# Reading an interface: a minibinder against a lipoyl-binding domain

A tyrosine in a strand of the target is the most distinctive residue of this site. A strand of the binder pairs with it through backbone hydrogen bonds, and a phenylalanine from a binder helix rests against it. Around it lie isoleucines and methionines, with a proline-rich loop to one side. The target is the lipoyl-binding domain-containing protein of Alteromonas mediterranea, and the binder is a 63-residue minibinder. Every structure and every outcome below is computed, and nothing has been measured.

Target sequence: MLPEKPKPHPEPIIYETIKYPKSSKTGFFKASVVIGEKVSTGQEIGTVTDYLGNLVETLKSPVDGTVMMVNQMPAIKDDQSVMAIGVEKSE

Starting binder sequence: SSSSAFFDNLRLEVDKEADIKTAFDLIADFLKQLMNASEDDVEDIIEEFREELKKNNIEVKID

A model of the two together, with the target as the first chain:
Amino acid sequence: MLPEKPKPHPEPIIYETIKYPKSSKTGFFKASVVIGEKVSTGQEIGTVTDYLGNLVETLKSPVDGTVMMVNQMPAIKDDQSVMAIGVEKSE
Amino acid sequence: SSSSAFFDNLRLEVDKEADIKTAFDLIADFLKQLMNASEDDVEDIIEEFREELKKNNIEVKID
């Protein structure tokens, strides 16, 4: 009987660093990107509106990376992380 | 926000041939739990994450 071969594991995708962009305003965060989406430095990733519905901040990715988590809290405070973006190791 | 240094220094290795959507959904749940965790809960959260990965035949390394 042949031993069961493990599946081939080509080189993994390595997320060497995760960045956690933060809001500088208190309000409601709305993401414009989804988990698994690749983003570029300076790409819009979401907005913050105040409790009156006014746009008070447009958030942009600080890095080239992949969206790994979106904070789904109903409201955020200033200096609160809104997202996790994984920085892929380049070859 | 997370108070864990583990959260801030997390490195992940994801198998390229994994079901990427399922892998990222599990990673997202893991990161959400870590974000809200006390230091005492971190090991339990990691263990739960490893069990979910095993259940789905997904390989993710945490360093």

The tyrosine is target Tyr15. Binder Leu12 pairs with it, and binder Phe24 covers it while also reaching target Ile35, Gly36, Thr66 and Met68. The starting design is the first parent sequence. A variant replaces it only when it is predicted to bind better.

## Trial 1: L12M/K16H

What happens to predicted binding when Leu12, in the binder's first strand, becomes methionine and Lys16, in the loop after it, becomes histidine?

Result: L12M/K16H ranks far lower than the parent sequence, which stays. Leu12 pairs with target Tyr15 and touches Tyr15, Ile18 and Met68, while Lys16 lies against Glu11, Pro12 and Ile13. The variant is not placed reliably, so its new contacts cannot be read. Methionine is as hydrophobic a choice as leucine, so lost greasiness is an unlikely cause, and the pair leaves the blame unassigned.

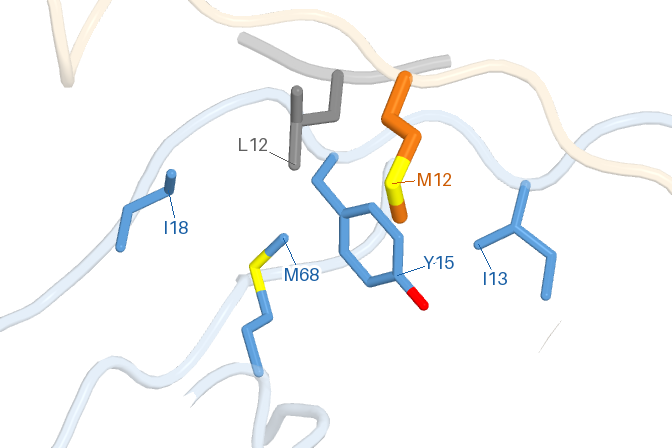
Close-up of L12M, with the old side chain in gray, the new one in orange and target residues Ile13, Tyr15, Ile18 and Met68 in blue. The close-ups each come from a single predicted structure, whose polar contacts are dashed; the text counts only contacts that most of the models share.

## Trial 2: D8S

How does the parent sequence respond when Asp8, in helix 1 of the binder, becomes serine?

Result: Predicted affinity decreases, and the mutation is dropped. Asp8 has only a marginal contact with target Tyr20, and the model gives no dependable position for Ser8. The mutation removes a negative charge, but so slight a contact does not explain the loss.

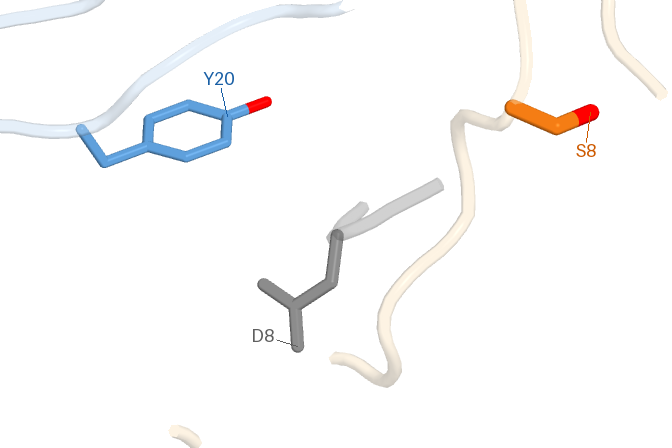
Close-up of D8S, the variant laid onto the earlier design's pose, with target Tyr20.

## Trial 3: F24W/M35A

Both mutations fall in helix 2 of the binder: Phe24 becomes tryptophan and Met35 becomes alanine. Does the helix still suit the target?

Result: The double mutant is predicted to bind far worse, so the parent sequence is unchanged. Phe24 fills a patch made by target Tyr15, Ile35, Gly36, Thr66 and Met68, and Met35 touches Met69 and Ser81. The modelled complex is too uncertain to show what replaces these contacts. Tryptophan may be too large for the patch and alanine too short to reach its neighbors, but the two effects cannot be separated.

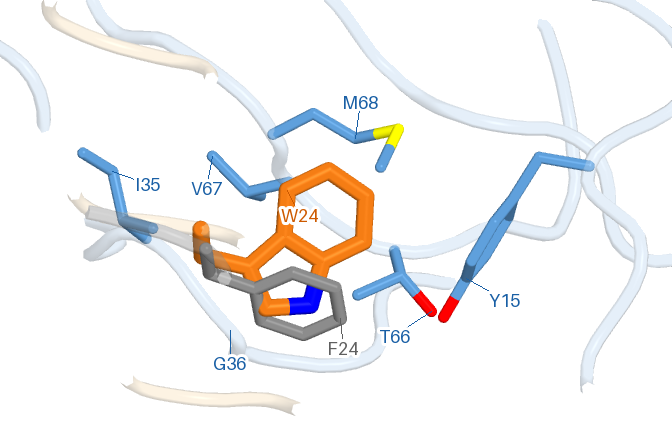
Close-up of F24W, the variant laid onto the earlier design's pose, with target Tyr15, Ile35, Gly36, Thr66, Val67 and Met68.

## Trial 4: F24I/L31K

Suppose Phe24 becomes isoleucine while Leu31, further along helix 2, becomes lysine. Where does the variant rank?

Result: It ranks far lower, and neither mutation is kept. Phe24 again gives up its five-residue patch around target Tyr15, and Leu31 its contacts with Ile18 and Met69. No trustworthy new pose emerges. A likely reason is that lysine brings a charge to a hydrophobic spot, though the loss of the aromatic ring at position 24 may matter as much.

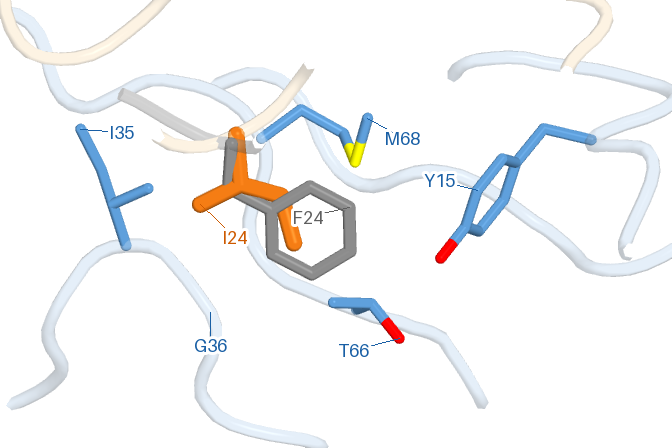
Close-up of F24I, with target Tyr15, Ile35, Gly36, Thr66 and Met68.

## Trial 5: A28S

Ala28 sits in helix 2 of the binder. What does a serine do there?

Result: Computed binding goes up, and A28S joins the parent sequence. Ser28 keeps the contact that Ala28 makes with target Met69. Elsewhere, binder Lys32 gains a hydrogen bond to target Gln72. Serine is nearly as small as alanine, which probably lets it fit without disturbing the helix.

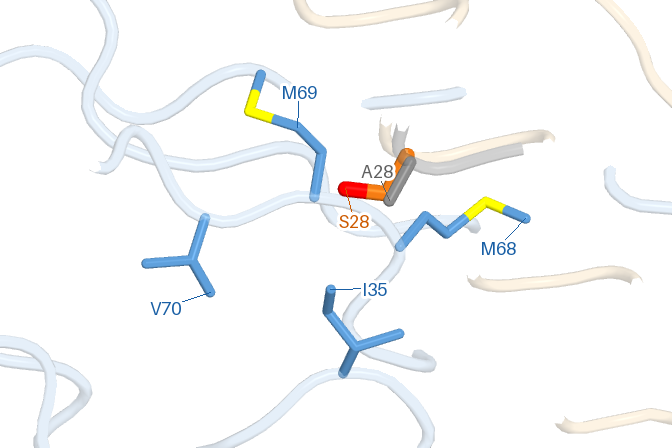
Close-up of A28S, with target Ile35, Met68, Met69 and Val70.

## Trial 6: K16F/K61L

Two lysines are exchanged for hydrophobic residues: Lys16 becomes phenylalanine, and Lys61, in the binder's second strand, becomes leucine. How does this compare with the A28S parent?

Result: The variant is predicted to bind far worse and is set aside. Lys16 touches target Glu11 and Ile13, whereas Lys61 has no lasting contact with the target. Neither new side chain is modelled with confidence. The bulk of phenylalanine may suit the loop poorly, but K61L is present too and could carry some or all of the loss.

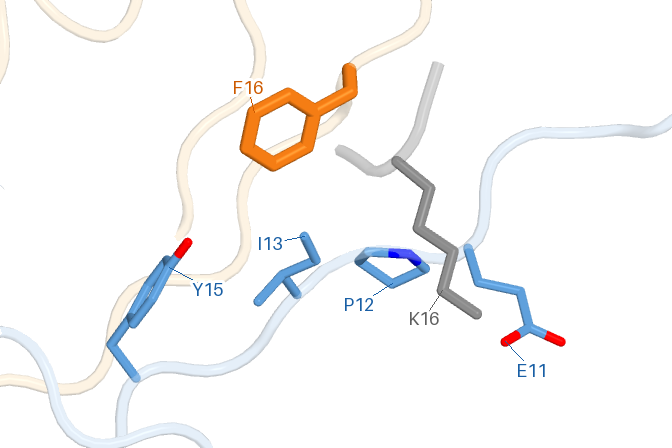
Close-up of K16F, with target Glu11, Pro12, Ile13 and Tyr15.

## Trial 7: F24H/S28D

In helix 2, Phe24 becomes histidine and the newly adopted Ser28 becomes aspartate. What is the effect?

Result: Predicted affinity decreases by a large margin, and the parent sequence stands. Phe24 covers target Tyr15, Ile35, Gly36, Thr66 and Met68, while Ser28 touches Met69. The replacement contacts remain unresolved. Histidine is more polar than phenylalanine and aspartate is charged, so both are probably poor company for this largely hydrophobic surface.

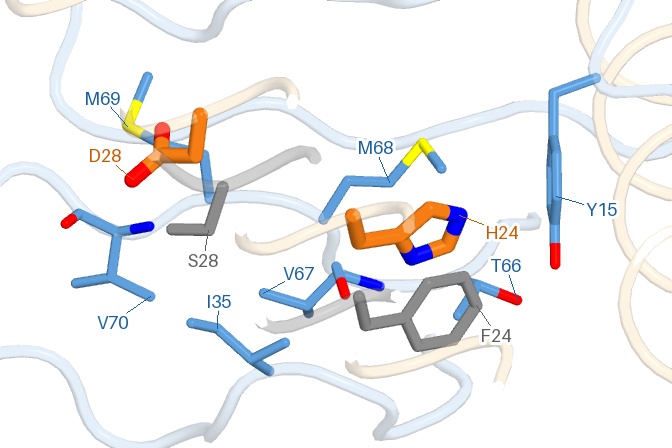
Close-up of F24H and S28D, the variant laid onto the earlier design's pose, with target Tyr15, Ile35, Thr66, Val67, Met68, Met69 and Val70.

## Trial 8: L10Y/V14A

Leu10 lies in the loop before the binder's first strand, and Val14 lies in that strand. Can they become tyrosine and alanine?

Result: Far lower in rank than its parent, the pair is not carried forward. Leu10 rests on target Ile18. Val14 pairs with Ile13 through the backbone and touches Tyr15 as well. How the variant would sit is unclear from the model. Alanine offers less surface to Tyr15, and tyrosine is larger than leucine and more polar; either could contribute.

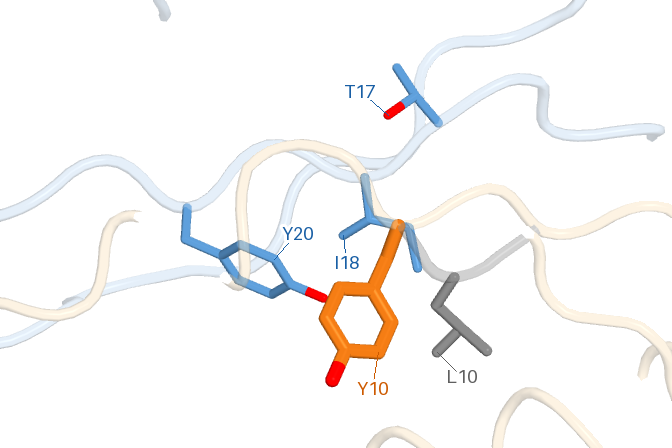
Close-up of L10Y, with target Thr17, Ile18 and Tyr20.

## Trial 9: L12I/K32T

Here Leu12 becomes isoleucine in the strand and Lys32 becomes threonine in helix 2. Does the A28S parent gain or lose?

Result: The double mutant ranks higher, and both mutations enter the parent sequence. Ile12 keeps the backbone pairing with target Tyr15 and the contact with Ile18, but no longer touches the side of Tyr15 or Met68. Thr32 only grazes Met69, and the hydrogen bond from Lys32 to Gln72 disappears. Phe24 also loses Ile35 and Met68. With fewer contacts after the change than before, the interface does not explain the gain, nor does it show which mutation brings it.

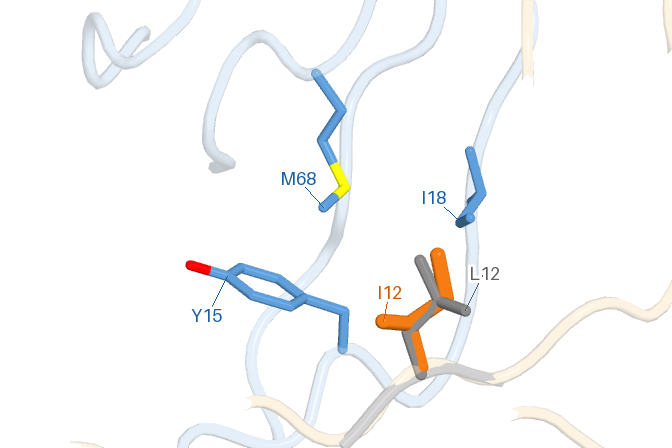
Close-up of L12I, with target Tyr15, Ile18 and Met68.

## Trial 10: K16P

What if Lys16, in the loop after the first strand, becomes proline on its own?

Result: Computed binding stays about the same, so the parent sequence keeps its lysine. Lys16 touches target Glu11 and Ile13; Pro16 touches both and adds Pro10 and Pro12. Phe24 also regains Met68. These extra contacts bring no clear predicted benefit, but the lysine's charge seems dispensable here.

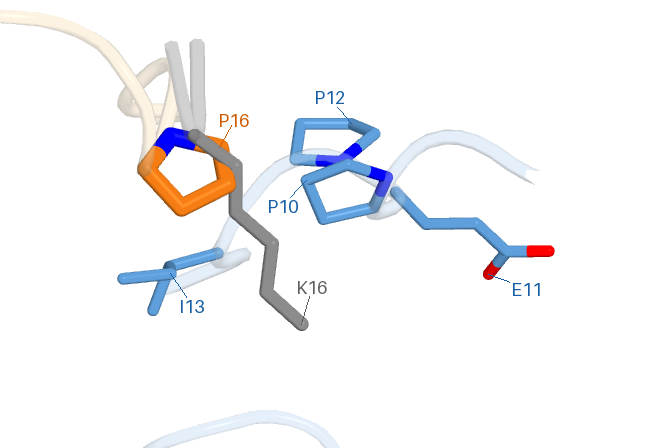
Close-up of K16P, with target Pro10, Glu11, Pro12 and Ile13.

## Trial 11: E13S/S28F

Glu13, in the first strand, becomes serine, and Ser28, in helix 2, becomes phenylalanine. How does the variant fare?

Result: It is predicted to bind far worse, and the parent sequence remains. Glu13 lies against target Ile14, and Ser28 now lies against Ile35. Their replacements have no well-defined place in the model. Phenylalanine is much larger than serine and may crowd the helix against the target, although E13S could also be at fault.

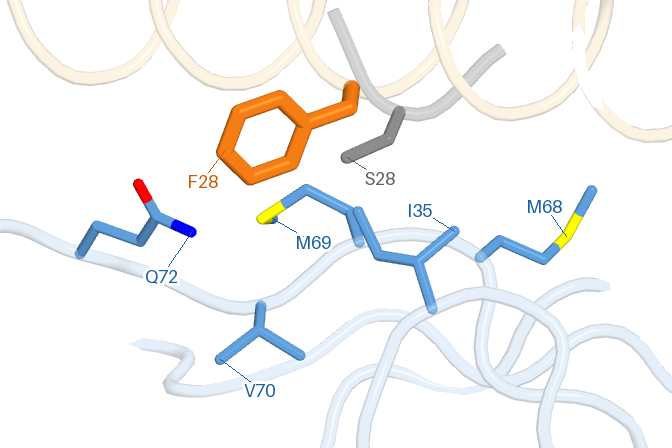
Close-up of S28F, with target Ile35, Met68, Met69, Val70 and Gln72.

## Trial 12: S4I

Ser4 sits in helix 1, near the start of the binder. Is isoleucine a good exchange?

Result: Predicted affinity decreases, and serine is retained. Neither Ser4 nor Ile4 holds a lasting contact with the target, so the interface offers no explanation.

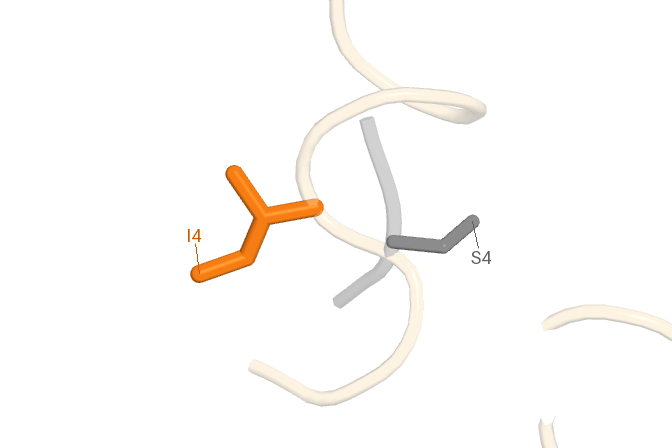
Close-up of S4I, the old binder laid onto the new pose, with no target residue close enough to be drawn.

## Trial 13: I27Y

Ile27 faces the target from helix 2. What follows when it alone becomes tyrosine?

Result: The variant ranks far lower, and I27Y is rejected. Ile27 touches target Met68, and the model does not settle on a position for Tyr27. This is a single mutation, so the loss belongs to it. Tyrosine is bigger and more polar than isoleucine, and probably fits less well beside the methionine.

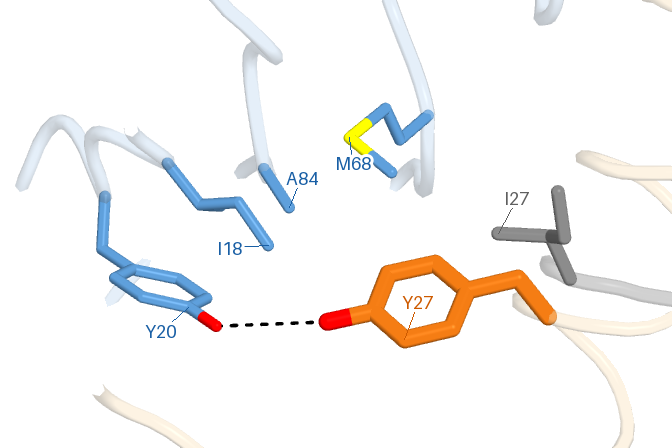
Close-up of I27Y, with target Ile18, Tyr20, Met68 and Ala84.

## Trial 14: F7V/V14K

Phe7, in helix 1, becomes valine, while Val14, in the first strand, becomes lysine. Where does that leave predicted binding?

Result: Computed binding goes down sharply, and both mutations are discarded. Phe7 makes a backbone hydrogen bond to target Tyr20 and touches its side chain; Val14 pairs with Ile13 and touches Tyr15. What the variant keeps of this is unknown. Lysine puts a charge where a hydrophobic side chain met Tyr15, a plausible cause, but F7V is not excluded.

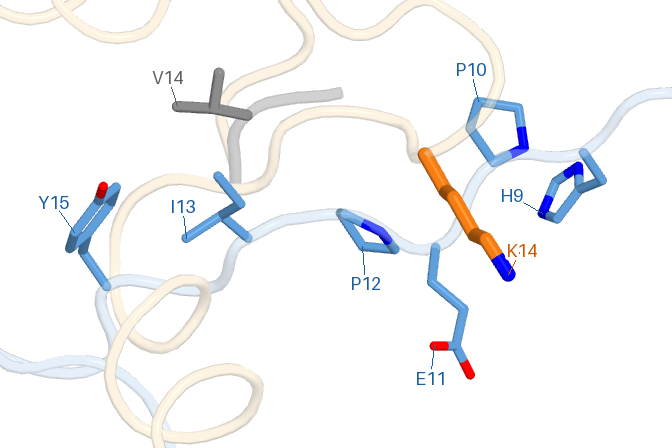
Close-up of V14K, the variant laid onto the earlier design's pose, with target His9, Pro10, Glu11, Pro12, Ile13 and Tyr15.

## Trial 15: F7L

And if Phe7 becomes leucine, with nothing else altered?

Result: F7L is predicted to bind better and becomes part of the parent sequence. Leu7 keeps both the backbone hydrogen bond to target Tyr20 and the contact with it. Met35 now reaches Tyr20 and Ser81 while leaving Asn71, and Phe24 recovers Ile35. Leucine is smaller than phenylalanine, which may leave Met35 room to share Tyr20.

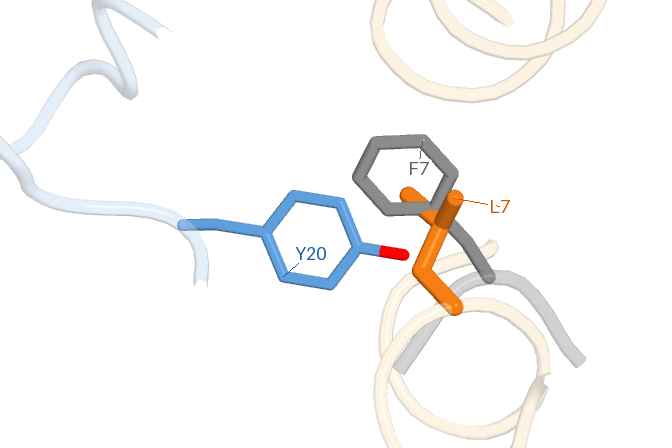
Close-up of F7L, with target Tyr20.

## Trial 16: K16P/D63N

Proline returns at position 16, this time with Asp63, in the binder's final loop, changed to asparagine. What does the pair do in the current parent?

Result: Predicted affinity increases, and both mutations are adopted. Lys16 touches target Glu11, Pro12 and Ile13; Pro16 keeps these and adds Pro10. Position 63 has no lasting contact before or after. K16P alone is neutral in an earlier parent that still has Phe7, so the gain may come from D63N, from the changed background or from the combination.

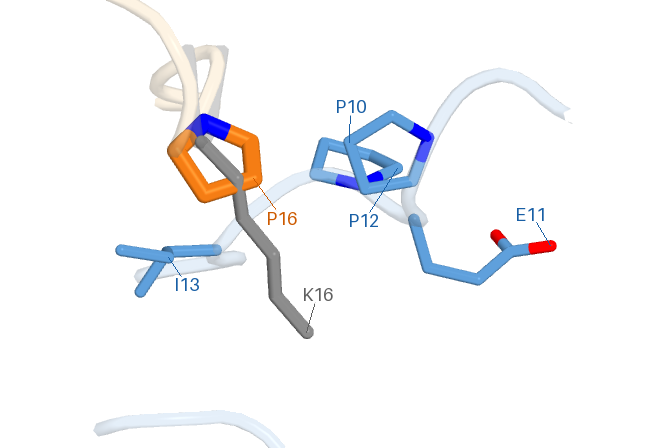
Close-up of K16P, with target Pro10, Glu11, Pro12 and Ile13.

## The final design

The last parent sequence is the best of the series. It carries F7L, L12I, K16P, A28S, K32T and D63N, and ranks far higher than the starting design.

Final binder sequence: SSSSAFLDNLRIEVDPEADIKTAFDLISDFLTQLMNASEDDVEDIIEEFREELKKNNIEVKIN

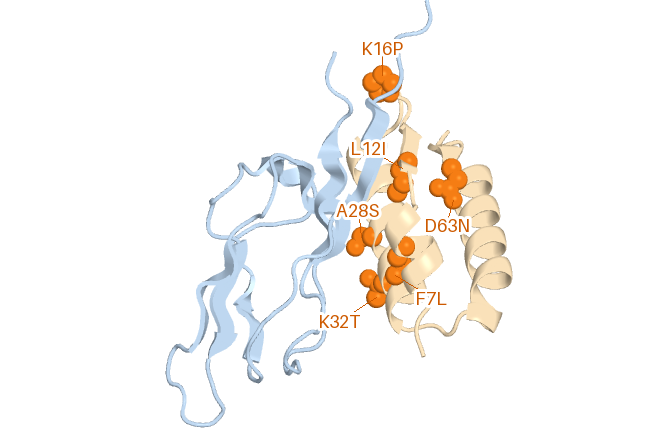
The whole final complex, with the target in pale blue, the binder in pale orange and the side chains that differ from the start as orange spheres.

## What this target wants from a binder

The predictions favor a binder strand that pairs with target Ile13 and Tyr15, backed by a helix with hydrophobic side chains. In the strand, position 14 holds valine, and both alanine and lysine accompany large losses, always with a second mutation. Position 12 does well as isoleucine and poorly as methionine, again only in pairs.

In the helix, phenylalanine at 24 is the safest choice: tryptophan, isoleucine and histidine all coincide with large losses, though never alone. Isoleucine at 27 has firmer support, since tyrosine fails there by itself. Leucine at 31 and methionine at 35 complete the hydrophobic face against Met68, Met69 and Ser81. Position 28 wants something small: serine helps on its own, while aspartate and phenylalanine appear only in losing pairs.

At the edges, leucine at 7 is predicted to serve Tyr20 better than phenylalanine, and proline at 16 suits the loop around Pro10 to Ile13 at least as well as lysine. What to avoid, on this evidence, is charge or extra bulk on the hydrophobic face. Contact counting is also a weak guide: L12I/K32T gains while losing contacts, and S4I loses without touching the target at all.